The target is an autophagy-related protein from Euplotes crassus, possibly a single domain of it: MHSYKNQNPSFEKRRKDCAKVLEKFPDKVPVVCEIKEDSDLPSMEKNMFLLPTAMTAAEFNYIIRKRMKLDETKCLYIFVKSKYLLKADSVMAEVYALRKDLDGYLYVTIAEESTTGSQIC

The starting binder is a nanobody (VHH): EVQLVESGGGQVETGGSLRLSCQASGSTTPFYFRAWFRQRPGKEREFVATISSDGDPTTYGSSVKGRFTISRDNAKSTVYLQMNSLKPEDTAVYYCYAFTAPSDSWGQGTQVTVSS

Predicted structure:
């Protein structure tokens, strides 16, 4: 993952930055969303999200698709720590509590799968 | 450093009720959100309920929705879990969770045992 941590290599700075964000937005889950390295998915202009704690992974998936202006035939999968696939009904507060990084951010990786006739993954 | 202490666990028969409490102590800014998790025998820790800093919105895991209610009393730095219509599958160690950026805290857990 060549992403936010590579561009921001200091753990202490990332931790302090996350804390500042959460001081301003105390009921949000801070998520860094990164595209899998070998993916054909389009880049996102902004890959940082502040999500309501009650948001489901399905709702987050929808927001990502709209942000990427993704073709309706493409299916997105969201992984945490590059291996835990998020279930559609997972609550982001749950994911955050169990899977966040030590620096305070929740890092997710998205990948595509092409499907015909399916809009949801 | 924030410390969380759960209380209210114990043994209860199927169909009964228990109320768990989680009191937070220590130097802190306001807690952002609070949650309850549980670990059933042989299972991974799973989500039970979460509550925002102002007490709304709340969200529940599917297995407890309609039976459990999370609430908070910010003046006492305490979060509650009212568990009604308890079933044997609710037997678990229940953990409270508090997030205070940039860190989080977990309680030590309290045992709930629901007998048939």
């Amino acid at each position: 993952m060549h992403s936010y941590k590579n561009q921001n290599p200091s753990f202490e700075k990332r931790r302090k930055d996350c804390a500042k964000v959460l001081e301003k937005f105390p009921d949000k889950v801070p998520v860094v969303c990164e595209i899998k390295e070998d993916s054909d998915l389009p880049s996102m202009e902004k890959n940082m999200f502040l999500l309501p704690t009650a948001m489901t992974a399905a709702e987050f998936n929808y927001i990502i698709r709209k942000r990427m202006k993704l073709d309706e035939t493409k299916c997105l999968y969201i992984f945490v720590k590059s291996k835990y696939l998020l279930k559609a009904d997972s609550v982001m507060a749950e994911v955050y509590a169990l899977r966040k990084d030590l620096d305070g951010y929740l890092y997710v990786t998205i990948a595509e799968e092409s499907t015909t006739g399916s809009q949801i993954c | 450093e924030v410390q969380l202490v759960e209380s209210g666990g114990g043994q209860v028969e199927t169909g009964g009720s228990l109320r768990l409490s989680c009191q937070a102590s220590g130097s802190t800014t306001p807690f952002y959100f609070r949650a309850w998790f549980r670990q059933r025998p042989g299972k991974e820790r799973e989500f039970v309920a979460t509550i925002s800093s102002d007490g709304d919105p709340t969200t529940y895991g599917s297995s407890v929705k309609g039976r459990f209610t999370i609430s908070r009393d910010n003046a006492k730095s305490t979060v509650y879990l009212q568990m009604n219509s308890l079933k044997p599958e609710d037997t678990a160690v229940y953990y409270c969770y508090a997030f205070t950026a940039p860190s989080d805290s977990w309680g030590q857990g309290t045992q709930v045992t629901v007998s048939s």

Residues are numbered sequentially along each chain, without an antibody numbering scheme. The site includes a helical stretch of the target from Arg15 to Glu23, a loop carrying Pro26 and Asp27, and another helix from Ala93 to Arg99, with Thr53, Val91 and Lys100 in loops nearby. The nanobody meets it with its three CDR loops and several aromatic framework residues. Each design changes the working design, the best so far, and is compared with it. All structures and binding effects are model predictions, and experiments might show otherwise.

Q: Would the Tyr32→Phe + Phe33→His design bind the target more weakly than the starting nanobody, or more strongly?

A: More weakly, the model predicts. In CDR1, Tyr32 rests on the target's Pro26, and Phe33 on its Thr53 and Ala93. The changes remove a hydroxyl and introduce a smaller, more polar ring. No reliable pose emerges, and either change could be responsible.

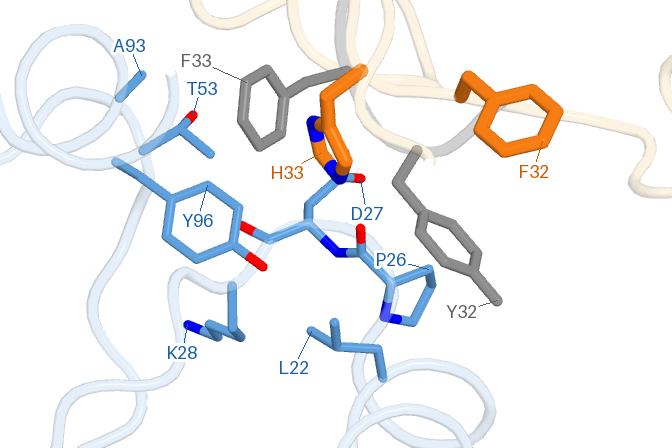
Tyr32→Phe + Phe33→His laid onto the earlier pose near the target's Pro26, Thr53 and Ala93, with old side chains gray, new ones orange and target residues blue. Only one of the repeated predictions is pictured each time, with dashes for its possible hydrogen bonds; the text follows the consensus of the predictions, so the two can differ.

Q: In which direction does Tyr32→Phe + Asp54→Tyr push predicted binding?

A: Downward. Asp54 in CDR2 lies near the target's Asp27, so replacing it removes a like-charge pairing, but also adds bulk. With the ring on Pro26 altered too, the model cannot place the binder confidently. The starting nanobody stays the working design.

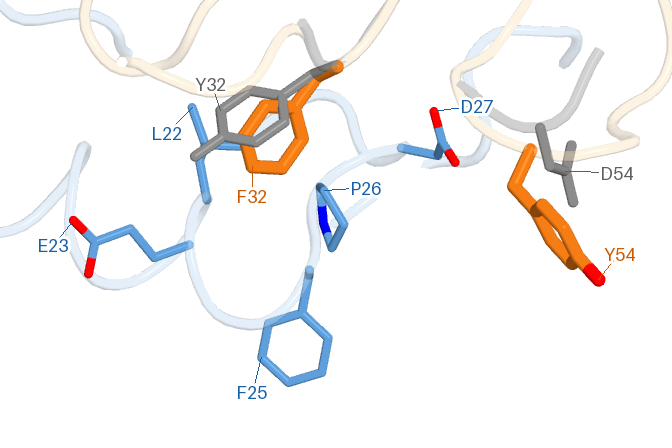
Tyr32→Phe + Asp54→Tyr laid onto the earlier pose near the target's Pro26 and Asp27.

Q: Does Tyr32→Phe + Phe99→Asp make this a better binder?

A: No, a worse one by prediction, with an uncertain pose. Phe99 in CDR3 lies against the target's Leu22 and Tyr96, nonpolar surroundings where a charge is probably costly. All three designs so far share Tyr32→Phe, but none isolates it.

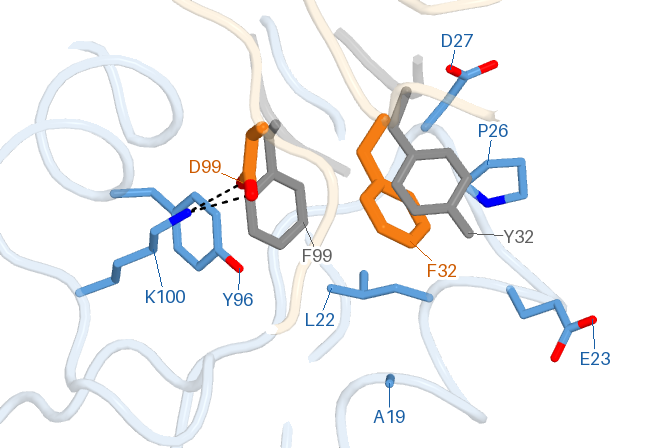
Tyr32→Phe + Phe99→Asp with the target's Leu22, Pro26 and Tyr96.

Q: Does Tyr97→Lys strengthen binding to the target?

A: No, predicted binding gets weaker. Tyr97, at the base of CDR3, covers the target's Ala97, and the lysine design has no dependable pose. A flexible, charged chain may be a poor substitute for a flat ring over a methyl group.

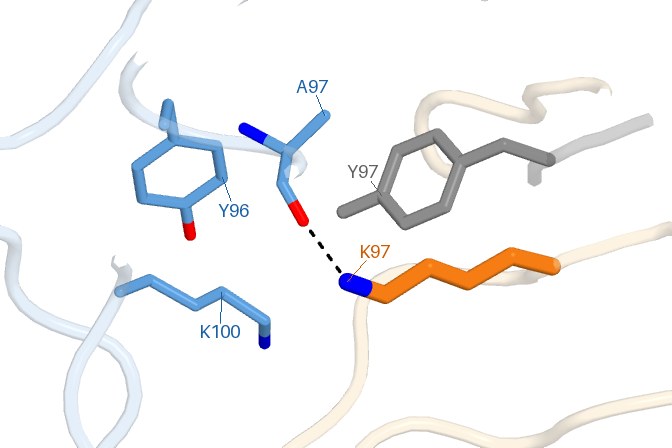
Tyr97→Lys with the target's Tyr96, Ala97 and Lys100.

Q: Would the Ser53→Lys design bind more weakly than the working design, or more strongly?

A: Probably neither; the predictions are roughly equal. Ser53 in CDR2 hydrogen-bonds to the target's Asp27. Lysine could in principle pair with that acid, but finds no lasting partner, and the binder's Thr50 leaves the target's Ala93. These losses seem to cost little. The change is not kept.

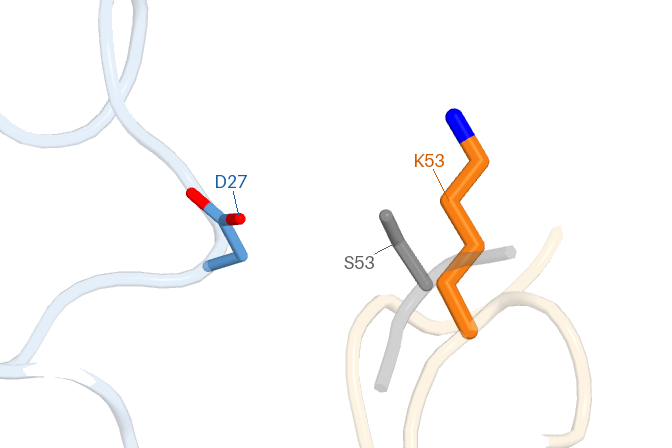
Ser53→Lys with the target's Asp27.

Q: In which direction does Phe99→Leu push predicted binding?

A: Upward. Leucine touches the target's Leu22 and Tyr96 just as phenylalanine does, while the binder's Ala101 loses touch with Leu22. The contacts do not explain the gain, though a smaller hydrophobic side chain may fit more comfortably. This becomes the working design.

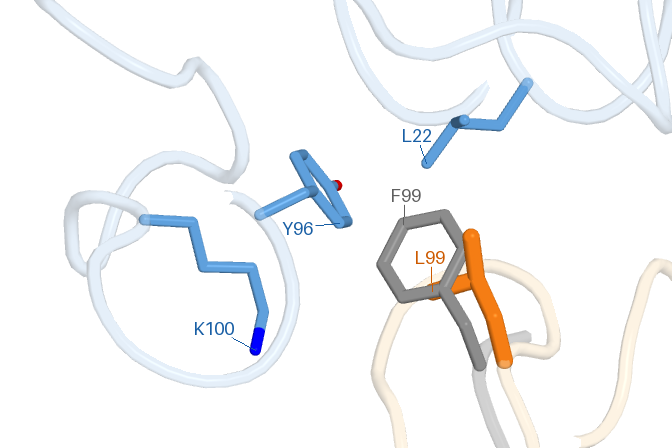
Phe99→Leu with the target's Leu22, Tyr96 and Lys100.

Q: Does Phe33→Trp + Ala101→Ile make this a better binder?

A: Yes, the model says it does. Tryptophan keeps phenylalanine's contacts with the target's Thr53 and Ala93 and reaches Asp27 and Tyr96 too, although the binder's Leu99 comes off Tyr96. In CDR3, Ala101 lies against the target's Glu23, whereas isoleucine settles on Ala19 and Leu22. Both larger side chains plausibly bury more nonpolar surface, but their contributions cannot be separated. Both join the working design.

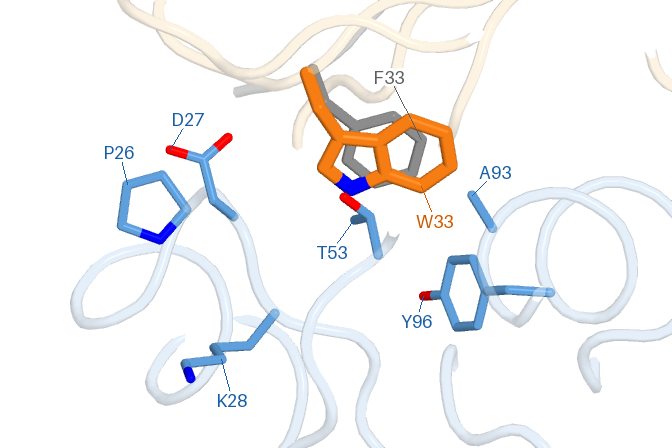
Phe33→Trp with the target's Asp27, Thr53, Ala93 and Tyr96.

Q: Does Tyr97→Arg + Leu99→Met strengthen binding to the target?

A: No, predicted binding gets much weaker, and the pose is unresolved. The binder trades its ring on the target's Ala97 for a positive charge, and its branched side chain on Leu22 for a more flexible one. The result echoes lysine at 97, but methionine may contribute.

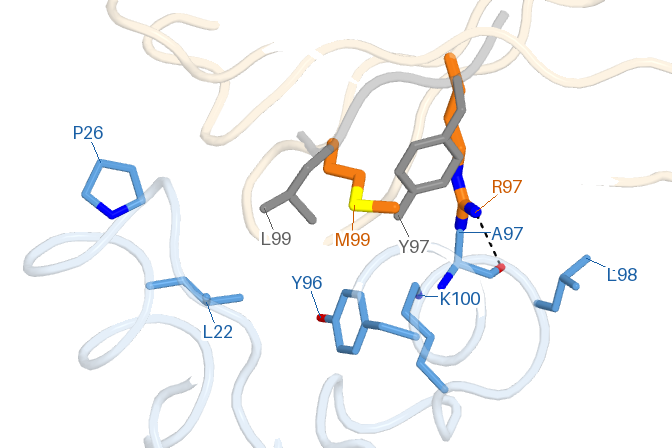
Tyr97→Arg + Leu99→Met with the target's Leu22, Tyr96 and Ala97.

Q: Would the Ser52→Val design bind more weakly than the working design, or more strongly?

A: Far more weakly, by prediction. Ser52 in CDR2 only grazes the target's Asp27, and with valine no trustworthy pose appears. So light a contact explains little; a branched, nonpolar group may disturb the loop or sit poorly beside the acid.

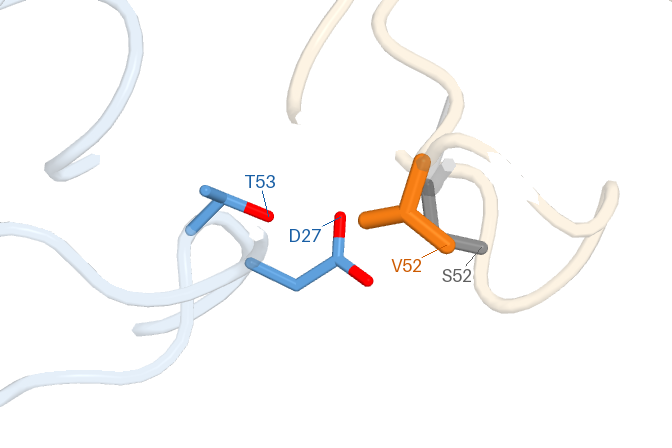
Ser52→Val laid onto the earlier pose near the target's Asp27 and Thr53.

Q: In which direction does Tyr97→Ile push predicted binding?

A: Steeply downward. Isoleucine is uncharged and hydrophobic, yet replacing the ring on the target's Ala97 again leaves the pose in doubt. This suggests that the position needs tyrosine's shape or hydroxyl, beyond simple greasiness.

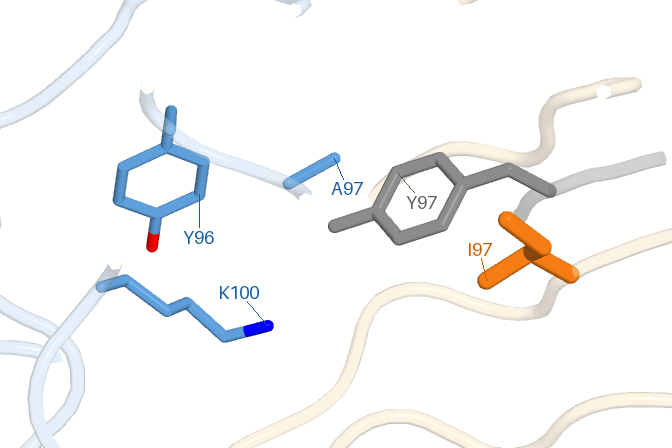
Tyr97→Ile with the target's Tyr96, Ala97 and Lys100.

Q: Does Tyr32→Val + Thr50→Ser make this a better binder?

A: No, a much worse one in the model, which finds no convincing pose. Tyr32 rests on the target's Pro26, and Thr50 in CDR2 on its Ala93. Both side chains shrink, which may loosen the packing, though neither change can be singled out.

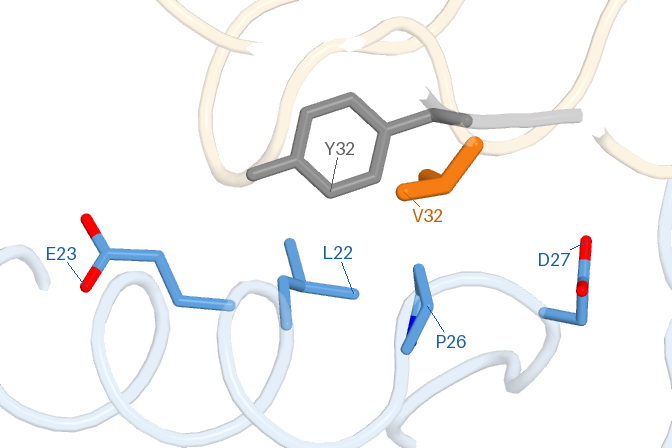
Tyr32→Val laid onto the earlier pose near the target's Leu22, Pro26 and Asp27.

Q: Does Tyr97→Glu strengthen binding to the target?

A: No, predicted binding gets far weaker. The target's Lys100 is nearby and might seem a partner for an acid, but the ring on Ala97 is gone and no reliable pose forms. With positive, negative and aliphatic replacements all faring poorly, loss of the tyrosine itself is the likeliest cause.

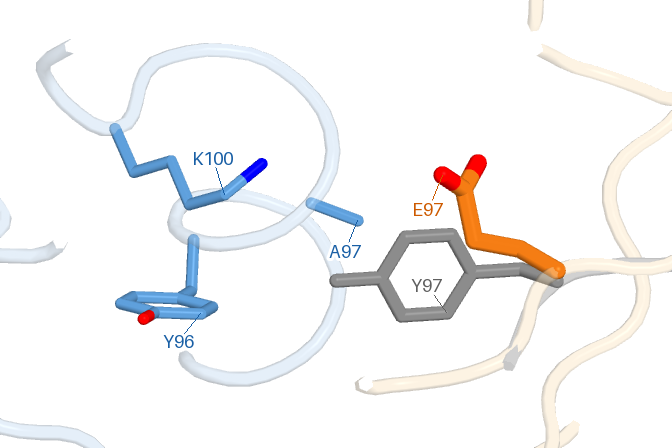
Tyr97→Glu laid onto the earlier pose near the target's Tyr96, Ala97 and Lys100.

Q: Would the Pro102→Asp design bind more weakly than the working design, or more strongly?

A: Much more weakly, the model expects. Pro102 in CDR3 now leans on the target's Arg15. Aspartate could offer a salt bridge, but the binder cannot be placed with confidence. Proline restricts the backbone, and that stiffness may matter more than a matching charge.

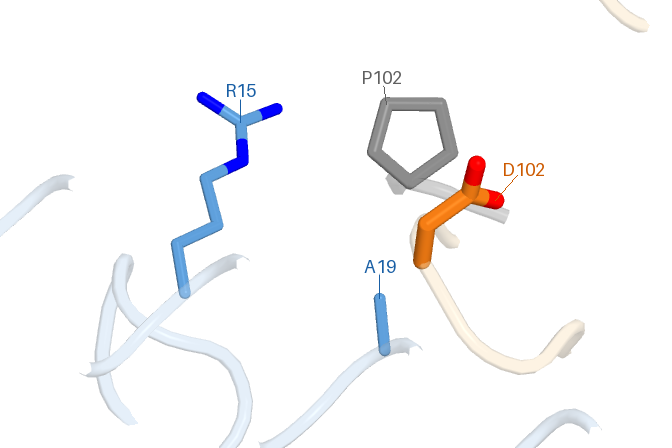
Pro102→Asp laid onto the earlier pose near the target's Arg15 and Ala19.

Q: In which direction does Tyr32→Asn + Asp56→Gly push predicted binding?

A: Upward. Asparagine keeps tyrosine's contact with the target's Pro26 and adds hydrogen bonds to the backbone of Leu22 and Pro26. The binder's Phe31 now lies on Glu23 and Pro26, and Trp33 forms a backbone-to-backbone hydrogen bond with Pro26. Meanwhile, its Phe47 and Thr50 leave the target's Val91 and Ala93.

A short amide seems to let CDR1 fit more closely. Position 56 in CDR2 has no stable contact before or after, but glycine could help indirectly, so the credit stays with the pair. Both enter the working design.

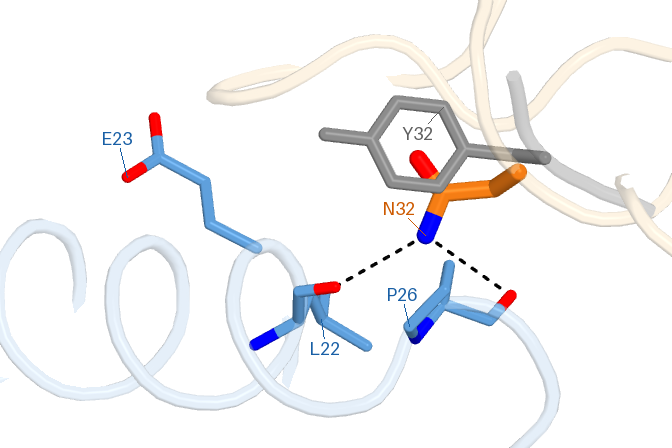
Tyr32→Asn with the target's Leu22, Glu23 and Pro26.

Q: Does Phe31→Leu + Tyr97→Glu make this a better binder?

A: No, it is predicted to be far worse, and its pose is uncertain. The binder gives up one ring on the target's Glu23 and Pro26 and another on Ala97. Tyr97→Glu alone already brings a large predicted loss, so this says little about leucine at 31.

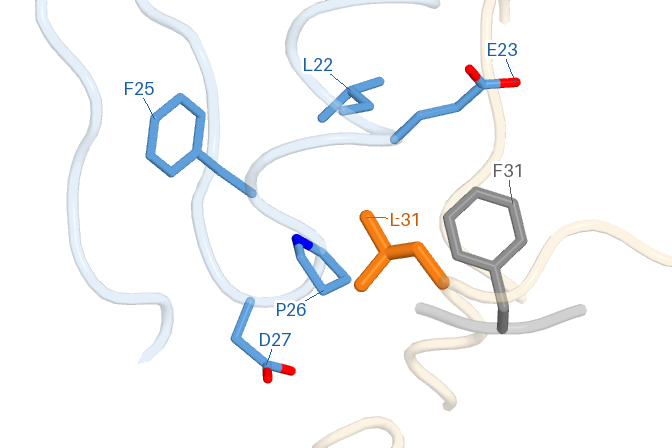
Phe31→Leu laid onto the earlier pose near the target's Glu23 and Pro26.

Q: Does Asp54→Asn + Gly55→Lys strengthen binding to the target?

A: No, computed binding falls sharply. Neither CDR2 residue has a lasting contact in the working design. Asparagine just brushes the target's Asp27, and lysine finds no steady partner. The binder's Phe31 loses Glu23 and Pro26, hinting that changes in CDR2 can unsettle CDR1.

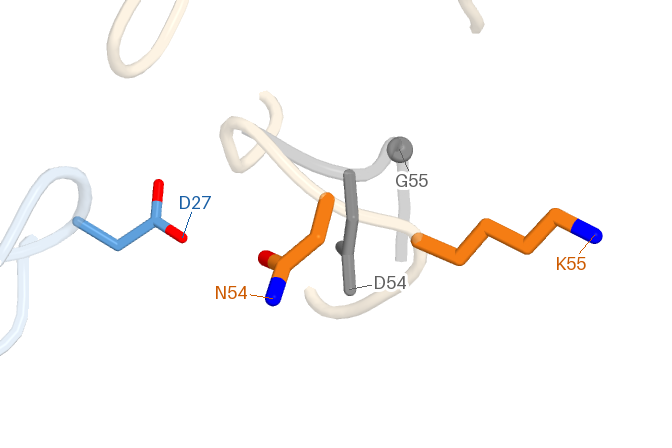
Asp54→Asn + Gly55→Lys with the target's Asp27.

Q: Would a design with only Gly55→Lys bind more weakly than the working design, or more strongly?

A: Far more weakly, the model predicts, so lysine alone suffices for a large loss. Position 55 still has no stable contact. The binder's Phe47 regains the target's Val91, but Phe31 loses Glu23 and Pro26, and Trp33 loses its backbone bond to Pro26. Glycine may permit a turn that lysine strains, shifting how the binder sits.

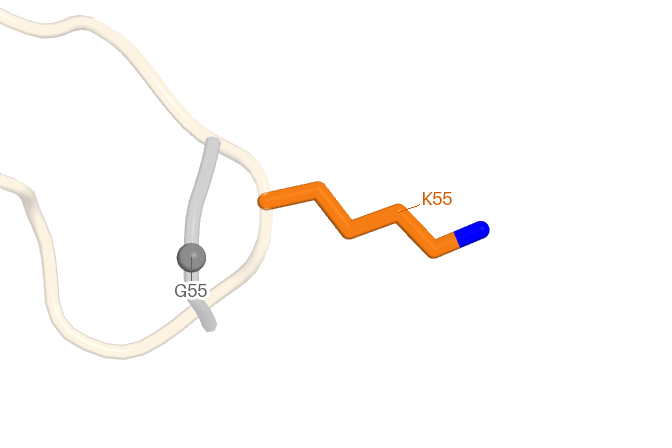
Gly55→Lys, with no target residue close enough to be drawn.

Q: In which direction does Ser52→Val push predicted binding now that the working design carries Asn32 and Gly56?

A: Steeply downward again. Serine still only skims the target's Asp27, and valine still yields no dependable pose. The new background evidently makes the position no more tolerant.

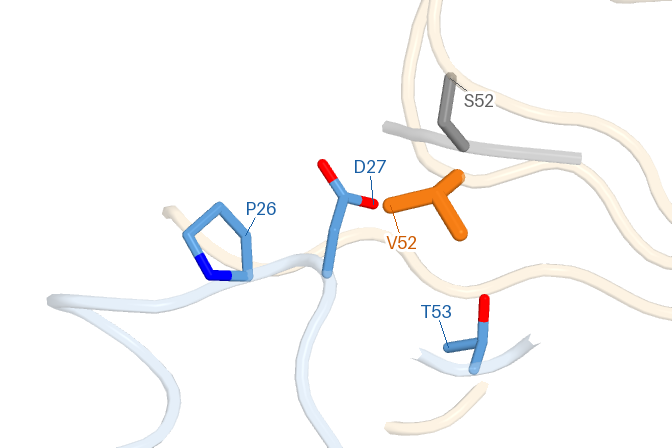
Ser52→Val laid onto the earlier pose near the target's Pro26, Asp27 and Thr53.

Q: Does Ser52→Val + Asp54→Asn make this a better binder?

A: No, a much worse one by prediction. This time there is a pose: valine presses on the target's Asp27, which serine only grazes, and Asn54 gains a faint contact with it. However, the binder's Phe31 leaves Glu23 and Pro26, and Trp33's backbone bond to Pro26 disappears. Extra contact in CDR2 seems to come at CDR1's expense, and asparagine does not rescue valine.

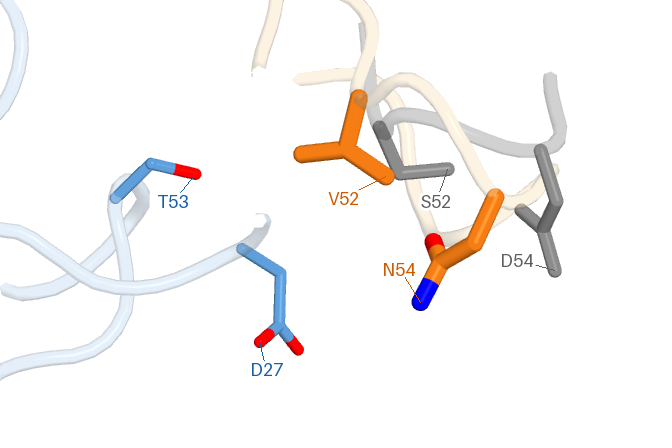
Ser52→Val + Asp54→Asn with the target's Asp27 and Thr53.

The best design overall carries Tyr32→Asn + Phe33→Trp + Asp56→Gly + Phe99→Leu + Ala101→Ile. It is predicted to bind far better than the starting nanobody, with a confidently modelled interface.

Its sequence is: EVQLVESGGGQVETGGSLRLSCQASGSTTPFNWRAWFRQRPGKEREFVATISSDGGPTTYGSSVKGRFTISRDNAKSTVYLQMNSLKPEDTAVYYCYALTIPSDSWGQGTQVTVSS

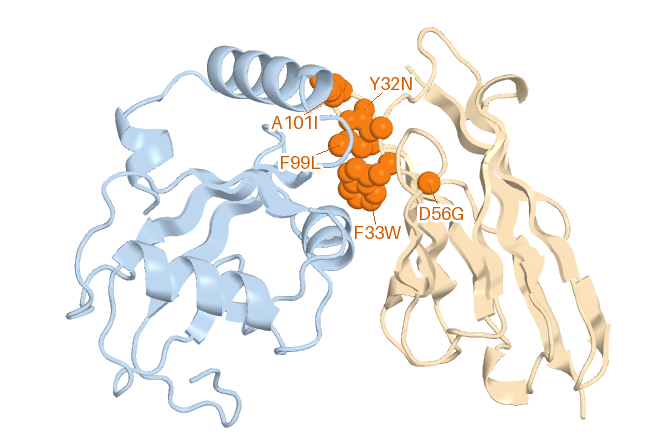
The whole final complex, with the target pale blue, the binder pale orange and side chains that differ from the start as orange spheres.

Against this target, the predictions favor a CDR1 fitted closely around the Pro26 loop. In the binder, that means a ring at 31, a short amide at 32 bonding to the target's backbone, and a large aromatic at 33 reaching Asp27, Val29, Thr53, Ala93 and Tyr96. In CDR3, they favor branched hydrophobic side chains at 99 and 101 over the target's Ala19, Leu22 and Tyr96, proline at 102 against Arg15, and tyrosine at 97 on Ala97. The support for 32, 33 and 101 comes from paired changes, and 31 is never tested alone.

The binder's framework residues Phe37, Phe47 and Trp106 cover the target's Glu94, Ala97 and Leu98, and its Asp104 forms a salt bridge with Lys100, though no design varies them. The binder's Ser53 bonds to the target's Asp27 but appears replaceable.

The predictions argue against replacing the binder's Tyr97, or putting valine at 52, lysine at 55 or aspartate at 102. No added charge improves modelled binding here, and even CDR2 residues with little or no target contact seem to matter for keeping CDR1 in place.